# Tuning a minibinder against a bacterial pleckstrin homology domain

The target, all or part of a pleckstrin homology domain-containing protein from the Terrabacteria group: MAKFEADLTGNLDHFKKYLKNEILNGSVSASFEDEHEEEINGVRCCTMVYERYSYMGGNRVSLNVTILEYEGELRLTAITSGGSQAMFFKLNTFGEEAFLEKLEEAVKAYKCRHTRMISG

The starting 72-residue minibinder: SEEEEIADAIDDLLLRALRRSMRIVRRHLKKQGPGDPPSIHSLKRNLADLEELAEAARERKRERAARRAARQ

Co-folded model of the target and the binder:
């Protein structure tokens, strides 16, 4: 299973918009599939699903993103399809890792920007 | 306690989110043509991973409920 988790402080609505832009603008083949939000006892949850065409594998990769927020604390979990199953030539695994690497870079950049607050 | 209520809310929301994601993955599986086995394997693996996460959340809820019952 290809999975990425991150904890950060921030506003869910702001972080969500940022992630959507990074996911869609970071790939020529990514498409938005669904989004849903719920709240229970002050805990907010946003789920987003994206699909990306893997050029290297000639197939489609699913990205499922869940973001939980409580009192300004966020927890992100992202899962891509095609974890450990060996495919012919292993092309799916390569595409999935690249997708997660870009997401991880985007999250790191967001955290760095909001830690400094000042222009850099 | 408040911490247990928040943990229950987190797992409840996670379960709802996971069930929604699984529904979407199943929809994509139905759209796959017979000539795309790598995408089918990837989607089936993703579904299995989502199910595993859902079971972990249910188990955490059961454990918290058992601890509350033992304190009463």
């Amino acid at each position: 299973m290809a999975k990425f988790e991150a904890d950060l402080t921030g506003n869910l609505d702001h972080f969500k918009k940022y992630l959507k832009n990074e996911i869609l603008n970071g790939s020529v083949s990514a498409s938005f599939e669904d989004e849903h939000e719920e709240e229970i006892n002050g805990v907010r949850c946003c789920t987003m699903v994206y699909e990306r065409y893997s050029y290297m594998g000639g197939n489609r990769v699913s990205l499922n993103v869940t973001i939980l927020e409580y009192e300004g604390e966020l927890r992100l979990t992202a899962i891509t399809s095609g974890g450990s199953q060996a495919m012919f030539f292993k092309l799916n695994t390569f595409g999935e890792e690249a997708f997660l690497e870009k997401l991880e870079e985007a999250v790191k950049a967001y955290k760095c920007r909001h830690t400094r607050m000042i222009s850099g | 306690s408040e911490e247990e209520e928040i943990a229950d809310a987190i797992d409840d929301l996670l379960l709802r989110a996971l069930r929604r994601s699984m529904r979407i993955v199943r929809r994509h599986l139905k759209k796959q043509g017979p000539g795309d086995p790598p995408s089918i394997h990837s989607l089936k693996r993703n579904l299995a991973d989502l199910e595993e996460l859902a079971e972990a959340a249910r188990e955490r809820k059961r454990e918290r409920a058992a601890r509350r019952a033992a304190r009463q």

The site is mostly β-sheet, with nonpolar target residues (I40, V43, C45, L68, I79) beside acidic ones (E33, D34, E38, E51). Two binder helices lie against it. Each candidate is compared with the parent sequence, the best design so far. All structures and binding effects are computed estimates that only experiments could confirm.

## Candidate 1

Does L13->G + R16->A weaken predicted binding? Yes, greatly. In the parent sequence, binder L13 nestles against target E38, E39, I40, V43 and C45, while binder R16 forms a salt bridge with target E38. Both side chains are stripped away and no reliable binding mode remains, though the two effects cannot be separated.

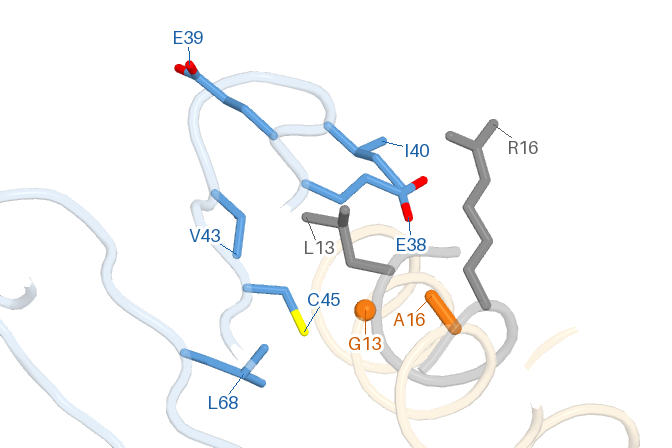
L13->G + R16->A near target E38, I40, V43 and C45, with old side chains gray, new ones orange and target residues blue. Each close-up shows one of several predicted models, with close polar atoms joined by dashes; the text follows the consensus of the predictions, so the two can differ.

## Candidate 2

Up, down, or flat: predicted binding after L13->N? Far down. The binder no longer docks convincingly. Asparagine is close to leucine in size but polar, so this patch probably needs a hydrophobic partner.

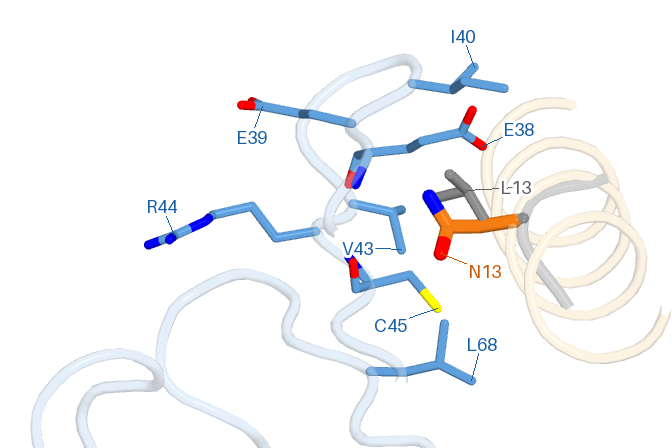
L13->N laid onto the parent's pose, near target I40, V43 and C45.

## Candidate 3

Is predicted binding preserved in the V25->Y variant? No, it's sharply reduced. Binder V25 only grazes target N64, and with tyrosine the placement becomes uncertain. The ring may be too bulky, but the contacts don't establish why.

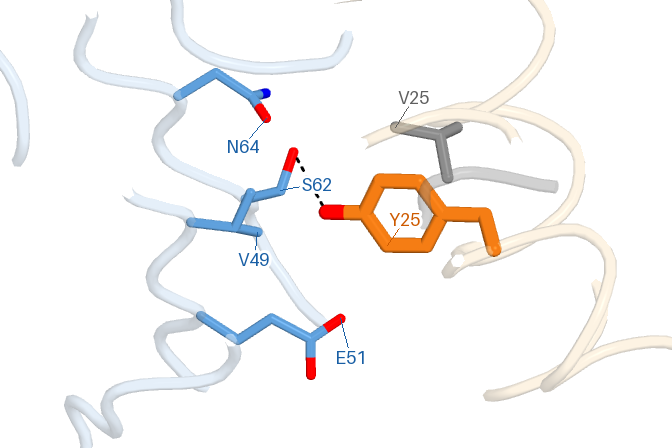
V25->Y near target V49, E51, S62 and N64.

## Candidate 4

Does R16->F make this a weaker binder in the model? Yes, much weaker. Phenylalanine cannot reproduce binder R16's salt bridge to target E38, and no dependable complex emerges. A positive charge here appears to matter.

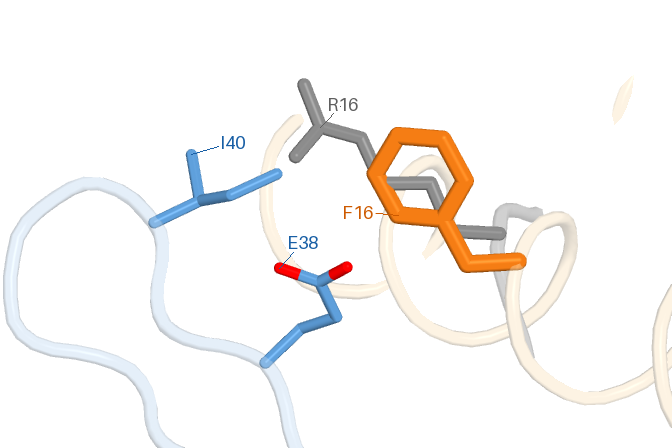
R16->F near target E38 and I40.

## Candidate 5

Up, down, or flat: computed binding after L13->H + R20->Y + D49->M? Steeply down. The mutations alter the binder's leucine contact around target V43, its salt bridge to target D34 and its contact with target M1. With no trustworthy docked structure, the blame cannot be divided, although polar histidine recalls candidate 2.

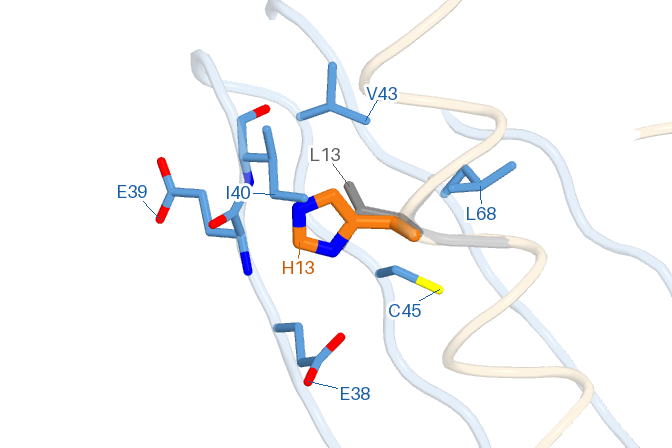
L13->H laid onto the parent's pose, near target I40, V43 and C45.

## Candidate 6

Is modelled binding preserved with A17->L + L50->Y? No, it's greatly reduced. Binder A17 rests on target T47, and binder L50 brushes target N64 and I79. The variant has no convincing placement; either larger side chain might fit awkwardly.

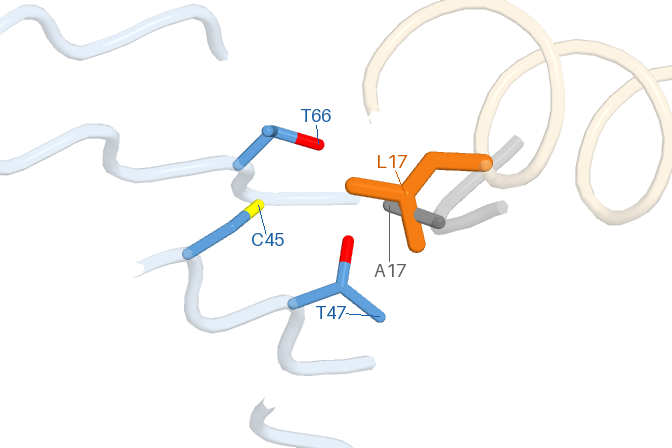
A17->L near target C45, T47 and T66.

## Candidate 7

Does R20->Y weaken predicted binding? No, it strengthens it, and this becomes the parent sequence. Binder R20 has a salt bridge to target D34 and leans on H36. Tyrosine hydrogen-bonds to D34 instead and lies against target D34, E35 and H36. Its broad ring apparently more than repays the lost charge, which also points to the other mutations as candidate 5's problem.

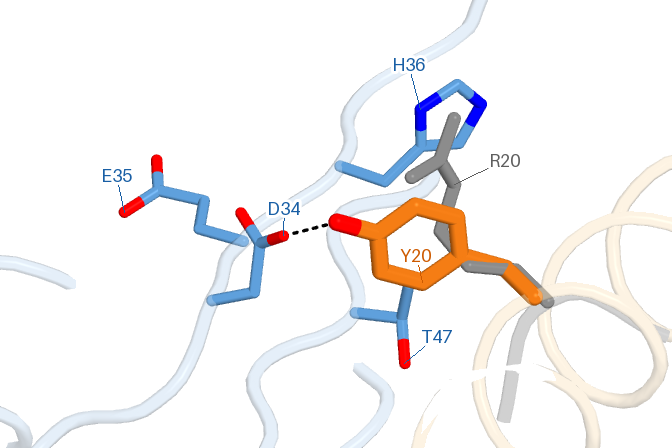
R20->Y near target D34, E35 and H36.

## Candidate 8

Up, down, or flat: predicted binding after H28->R + S39->T? Far down. At binder position 28, contact with target E33 gives way to a salt bridge with E51, but the arginine sits near target R60 and may be repelled. Binder T39 lacks serine's hydrogen bond to the R60 backbone. Despite some new contacts, the binder also loses its hold on target N64, L68 and I79.

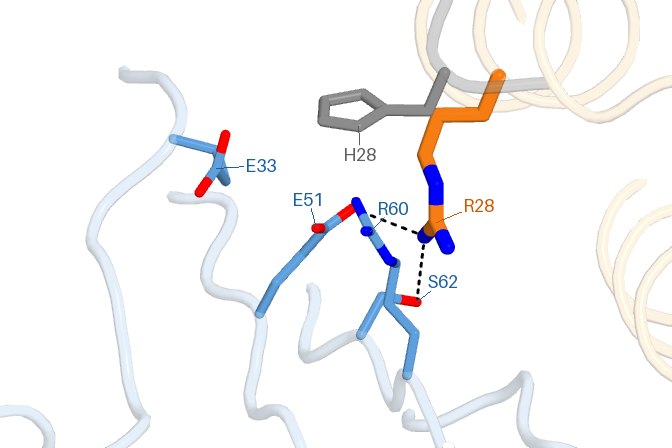
H28->R near target E33, E51 and R60.

## Candidate 9

Is computed binding preserved with E2->R + R26->E + L43->Y? Preserved and improved, so all three carry forward. Binder R2 and E26 make no lasting target contact. Neither does the old L43, but binder Y43 reaches target E51, lying against it and forming a hydrogen bond. That is the likeliest source of the gain, though it is not tested alone.

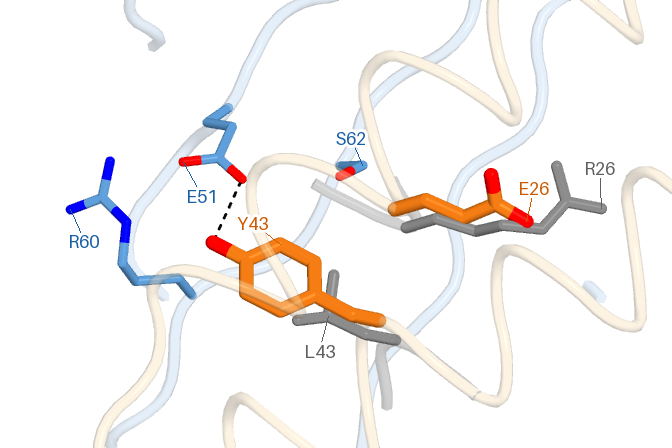
L43->Y + R26->E, with target E51, R60 and S62.

## Candidate 10

Does Y43->F + L50->E weaken modelled binding? Yes, severely. Without the hydroxyl, binder F43 loses target E51. Binder L50 rests on target N64 and I79 in the parent sequence, whereas glutamate hardly reaches them. The missing hydrogen bond and a charge near nonpolar I79 could both contribute.

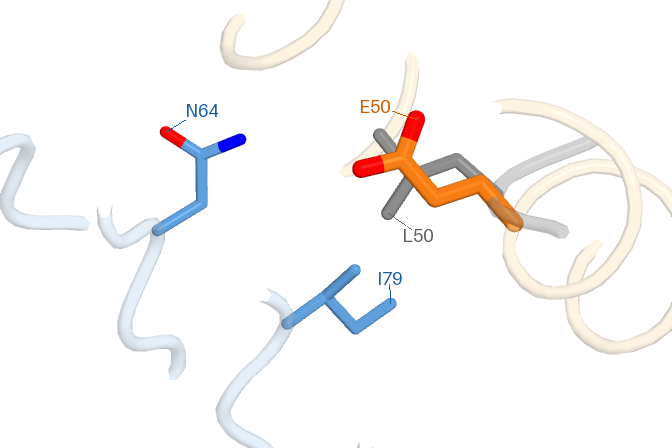
L50->E near target N64 and I79, with the parent binder laid onto the new pose.

## Candidate 11

Up, down, or flat: predicted binding after P38->G + S39->T? Up, and both mutations stay. Binder G38 gives up most of proline's contact with target N59. Binder T39 keeps the hydrogen bond to the target R60 backbone and now also presses against that residue. Glycine may give threonine freedom to settle; since S39->T also appears in candidate 8, its effect seems to depend on context.

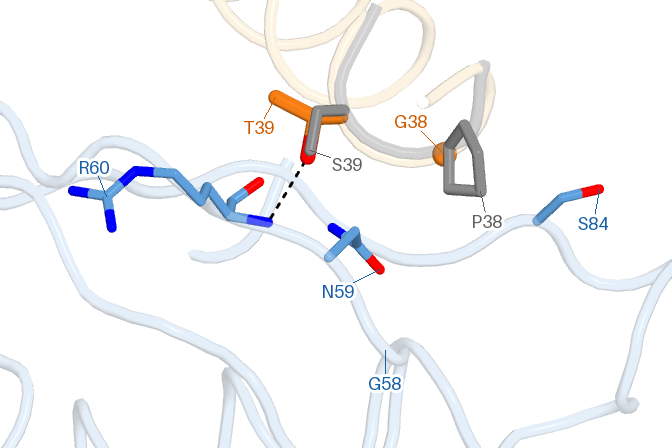
P38->G + S39->T near target G58, N59 and R60.

## Candidate 12

Is predicted binding preserved in the L14->W variant? No, it's reduced. Binder L14 skims target T66, while tryptophan makes fuller contact with T66 and T77. However, the binder shifts, pulling its I10 off target L68 and its A17 off target T47. The large ring probably gains its contacts at its neighbors' expense.

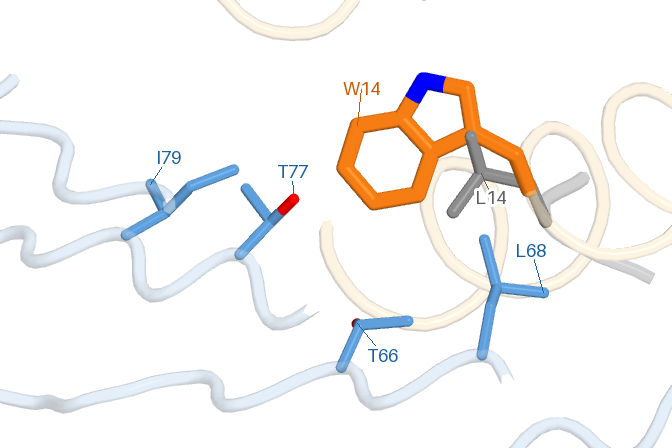
L14->W near target T66, L68, T77 and I79.

## Candidate 13

Does Y43->L + D49->K + E52->R weaken computed binding? Yes, by a wide margin. Binder L43 cannot hydrogen-bond to target E51. Binder K49 still touches target M1, but R52 lets go of it, and the whole binder moves. As in candidate 10, losing the tyrosine accompanies a large drop, though the charge reversals may share the blame.

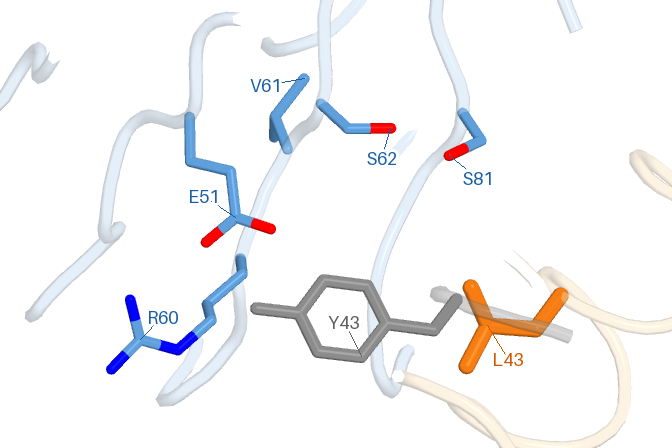
Y43->L near target E51, S62 and S81.

## Candidate 14

Up, down, or flat: modelled binding after I10->V + R45->P? Far down. The shorter binder V10 keeps target V43 but no longer reaches L68. Binder P45 loses most of arginine's contact with target S81, and binder T39 releases target R60. Proline may distort the second helix, adding to the poorer packing on the first.

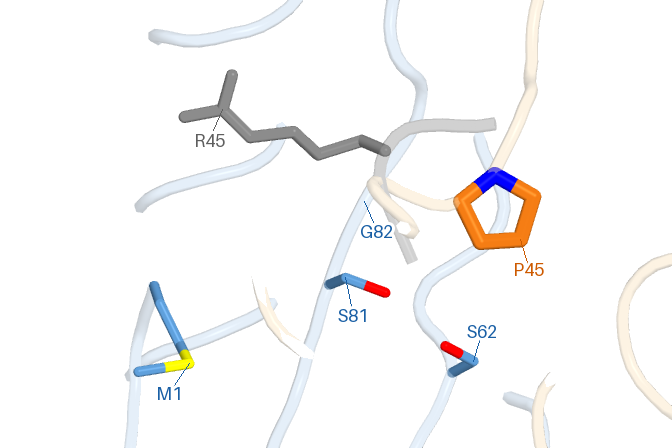
R45->P near target M1, S81 and G82.

## Candidate 15

Is predicted binding preserved with A17->M + L18->F? Preserved and improved, giving a new parent sequence. Where binder A17 touches only target T47, methionine spreads across target H36, E38, C45, C46, T47 and T66. Binder position 18, previously out of contact, now meets T66, and binder S21 hydrogen-bonds to target N64. These gains seem to outweigh lost contact with target E35. Flexible methionine may fit better than candidate 6's branched leucine, but neither is tested alone.

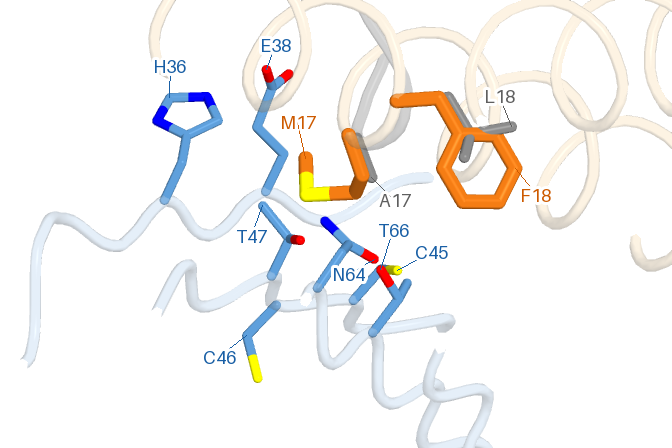
A17->M + L18->F near target H36, C45, T47 and T66.

## Candidate 16

Does L13->I make this a weaker binder in the model? Yes, weaker. Isoleucine touches the same target residues as leucine, but binder I6 loses target V43 and binder A9 loses target I40. Branching nearer the backbone may nudge the helix, so shape seems to matter as well as hydrophobicity.

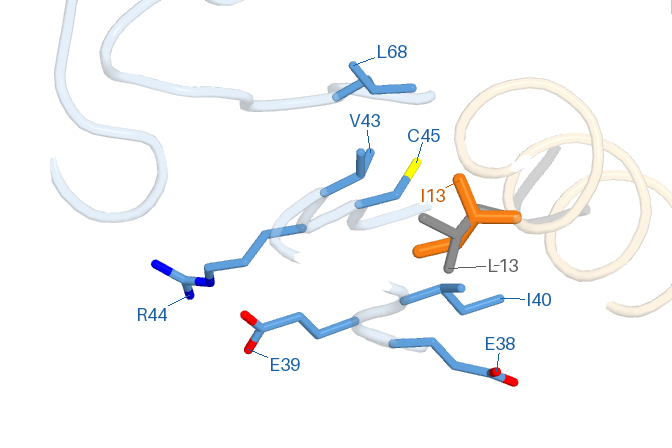
L13->I near target I40, V43, C45 and L68.

## Candidate 17

Up, down, or flat: predicted binding after L13->F + L50->M? Sharply down. The binder leucines facing target V43 and I79 are both replaced, and no credible complex is found. Phenylalanine may overfill its patch, although methionine's role remains unresolved.

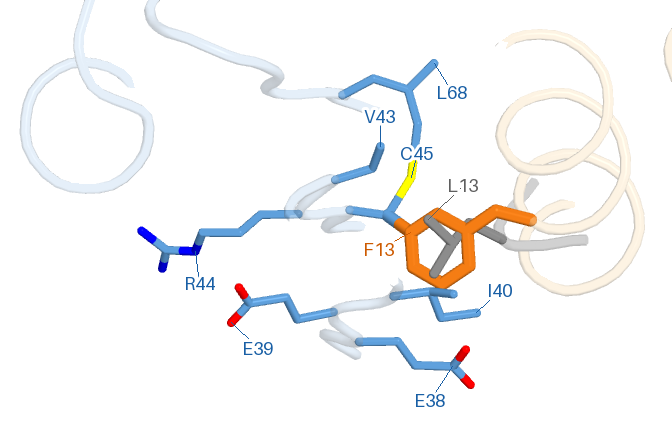
L13->F near target I40, V43, C45 and L68.

## What this target wants

The best design overall is candidate 15: SREEEIADAIDDLLLRMFRYSMRIVERHLKKQGPGDPGTIHSYKRNLADLEELAEAARERKRERAARRAARQ

It carries E2->R + A17->M + L18->F + R20->Y + R26->E + P38->G + S39->T + L43->Y. Its interface is modelled with confidence, and its predicted binding is far better than the starting design's.

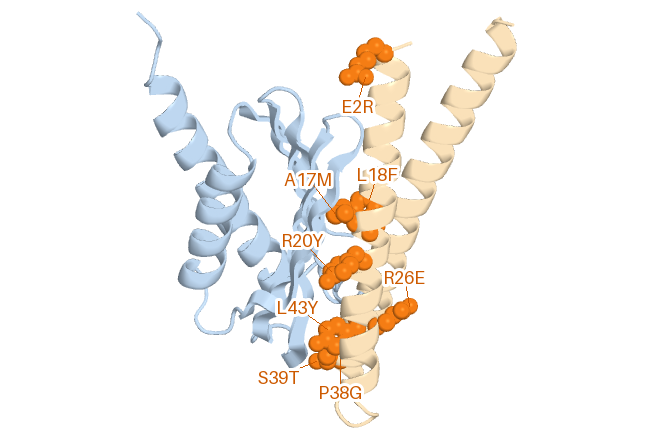
The final complex, with the target pale blue, the binder pale orange and side chains that differ from the start as orange spheres.

On the first helix, the predictions favor a snug hydrophobic face. Binder L13 sits against target I40, V43 and C45, supported by binder I10 and L14 on target L68, and by the M17 and F18 pair around target T47 and T66. Along the acidic edge, they favor positive binder R16 for target E38, binder Y20 for target D34, and binder H28 between target E33 and E51.

On the second helix, they favor binder Y43 with its hydroxyl toward target E51, the G38 and T39 pair beside target R60, and nonpolar binder L50 against target I79.

The predictions argue against replacing binder L13, even with isoleucine, and against aromatic side chains at binder 14, 16 or 25. With less certainty, because they come from combined mutations, they also discourage arginine at binder 28, proline at 45, a charge at 50 and removing the hydroxyl at 43.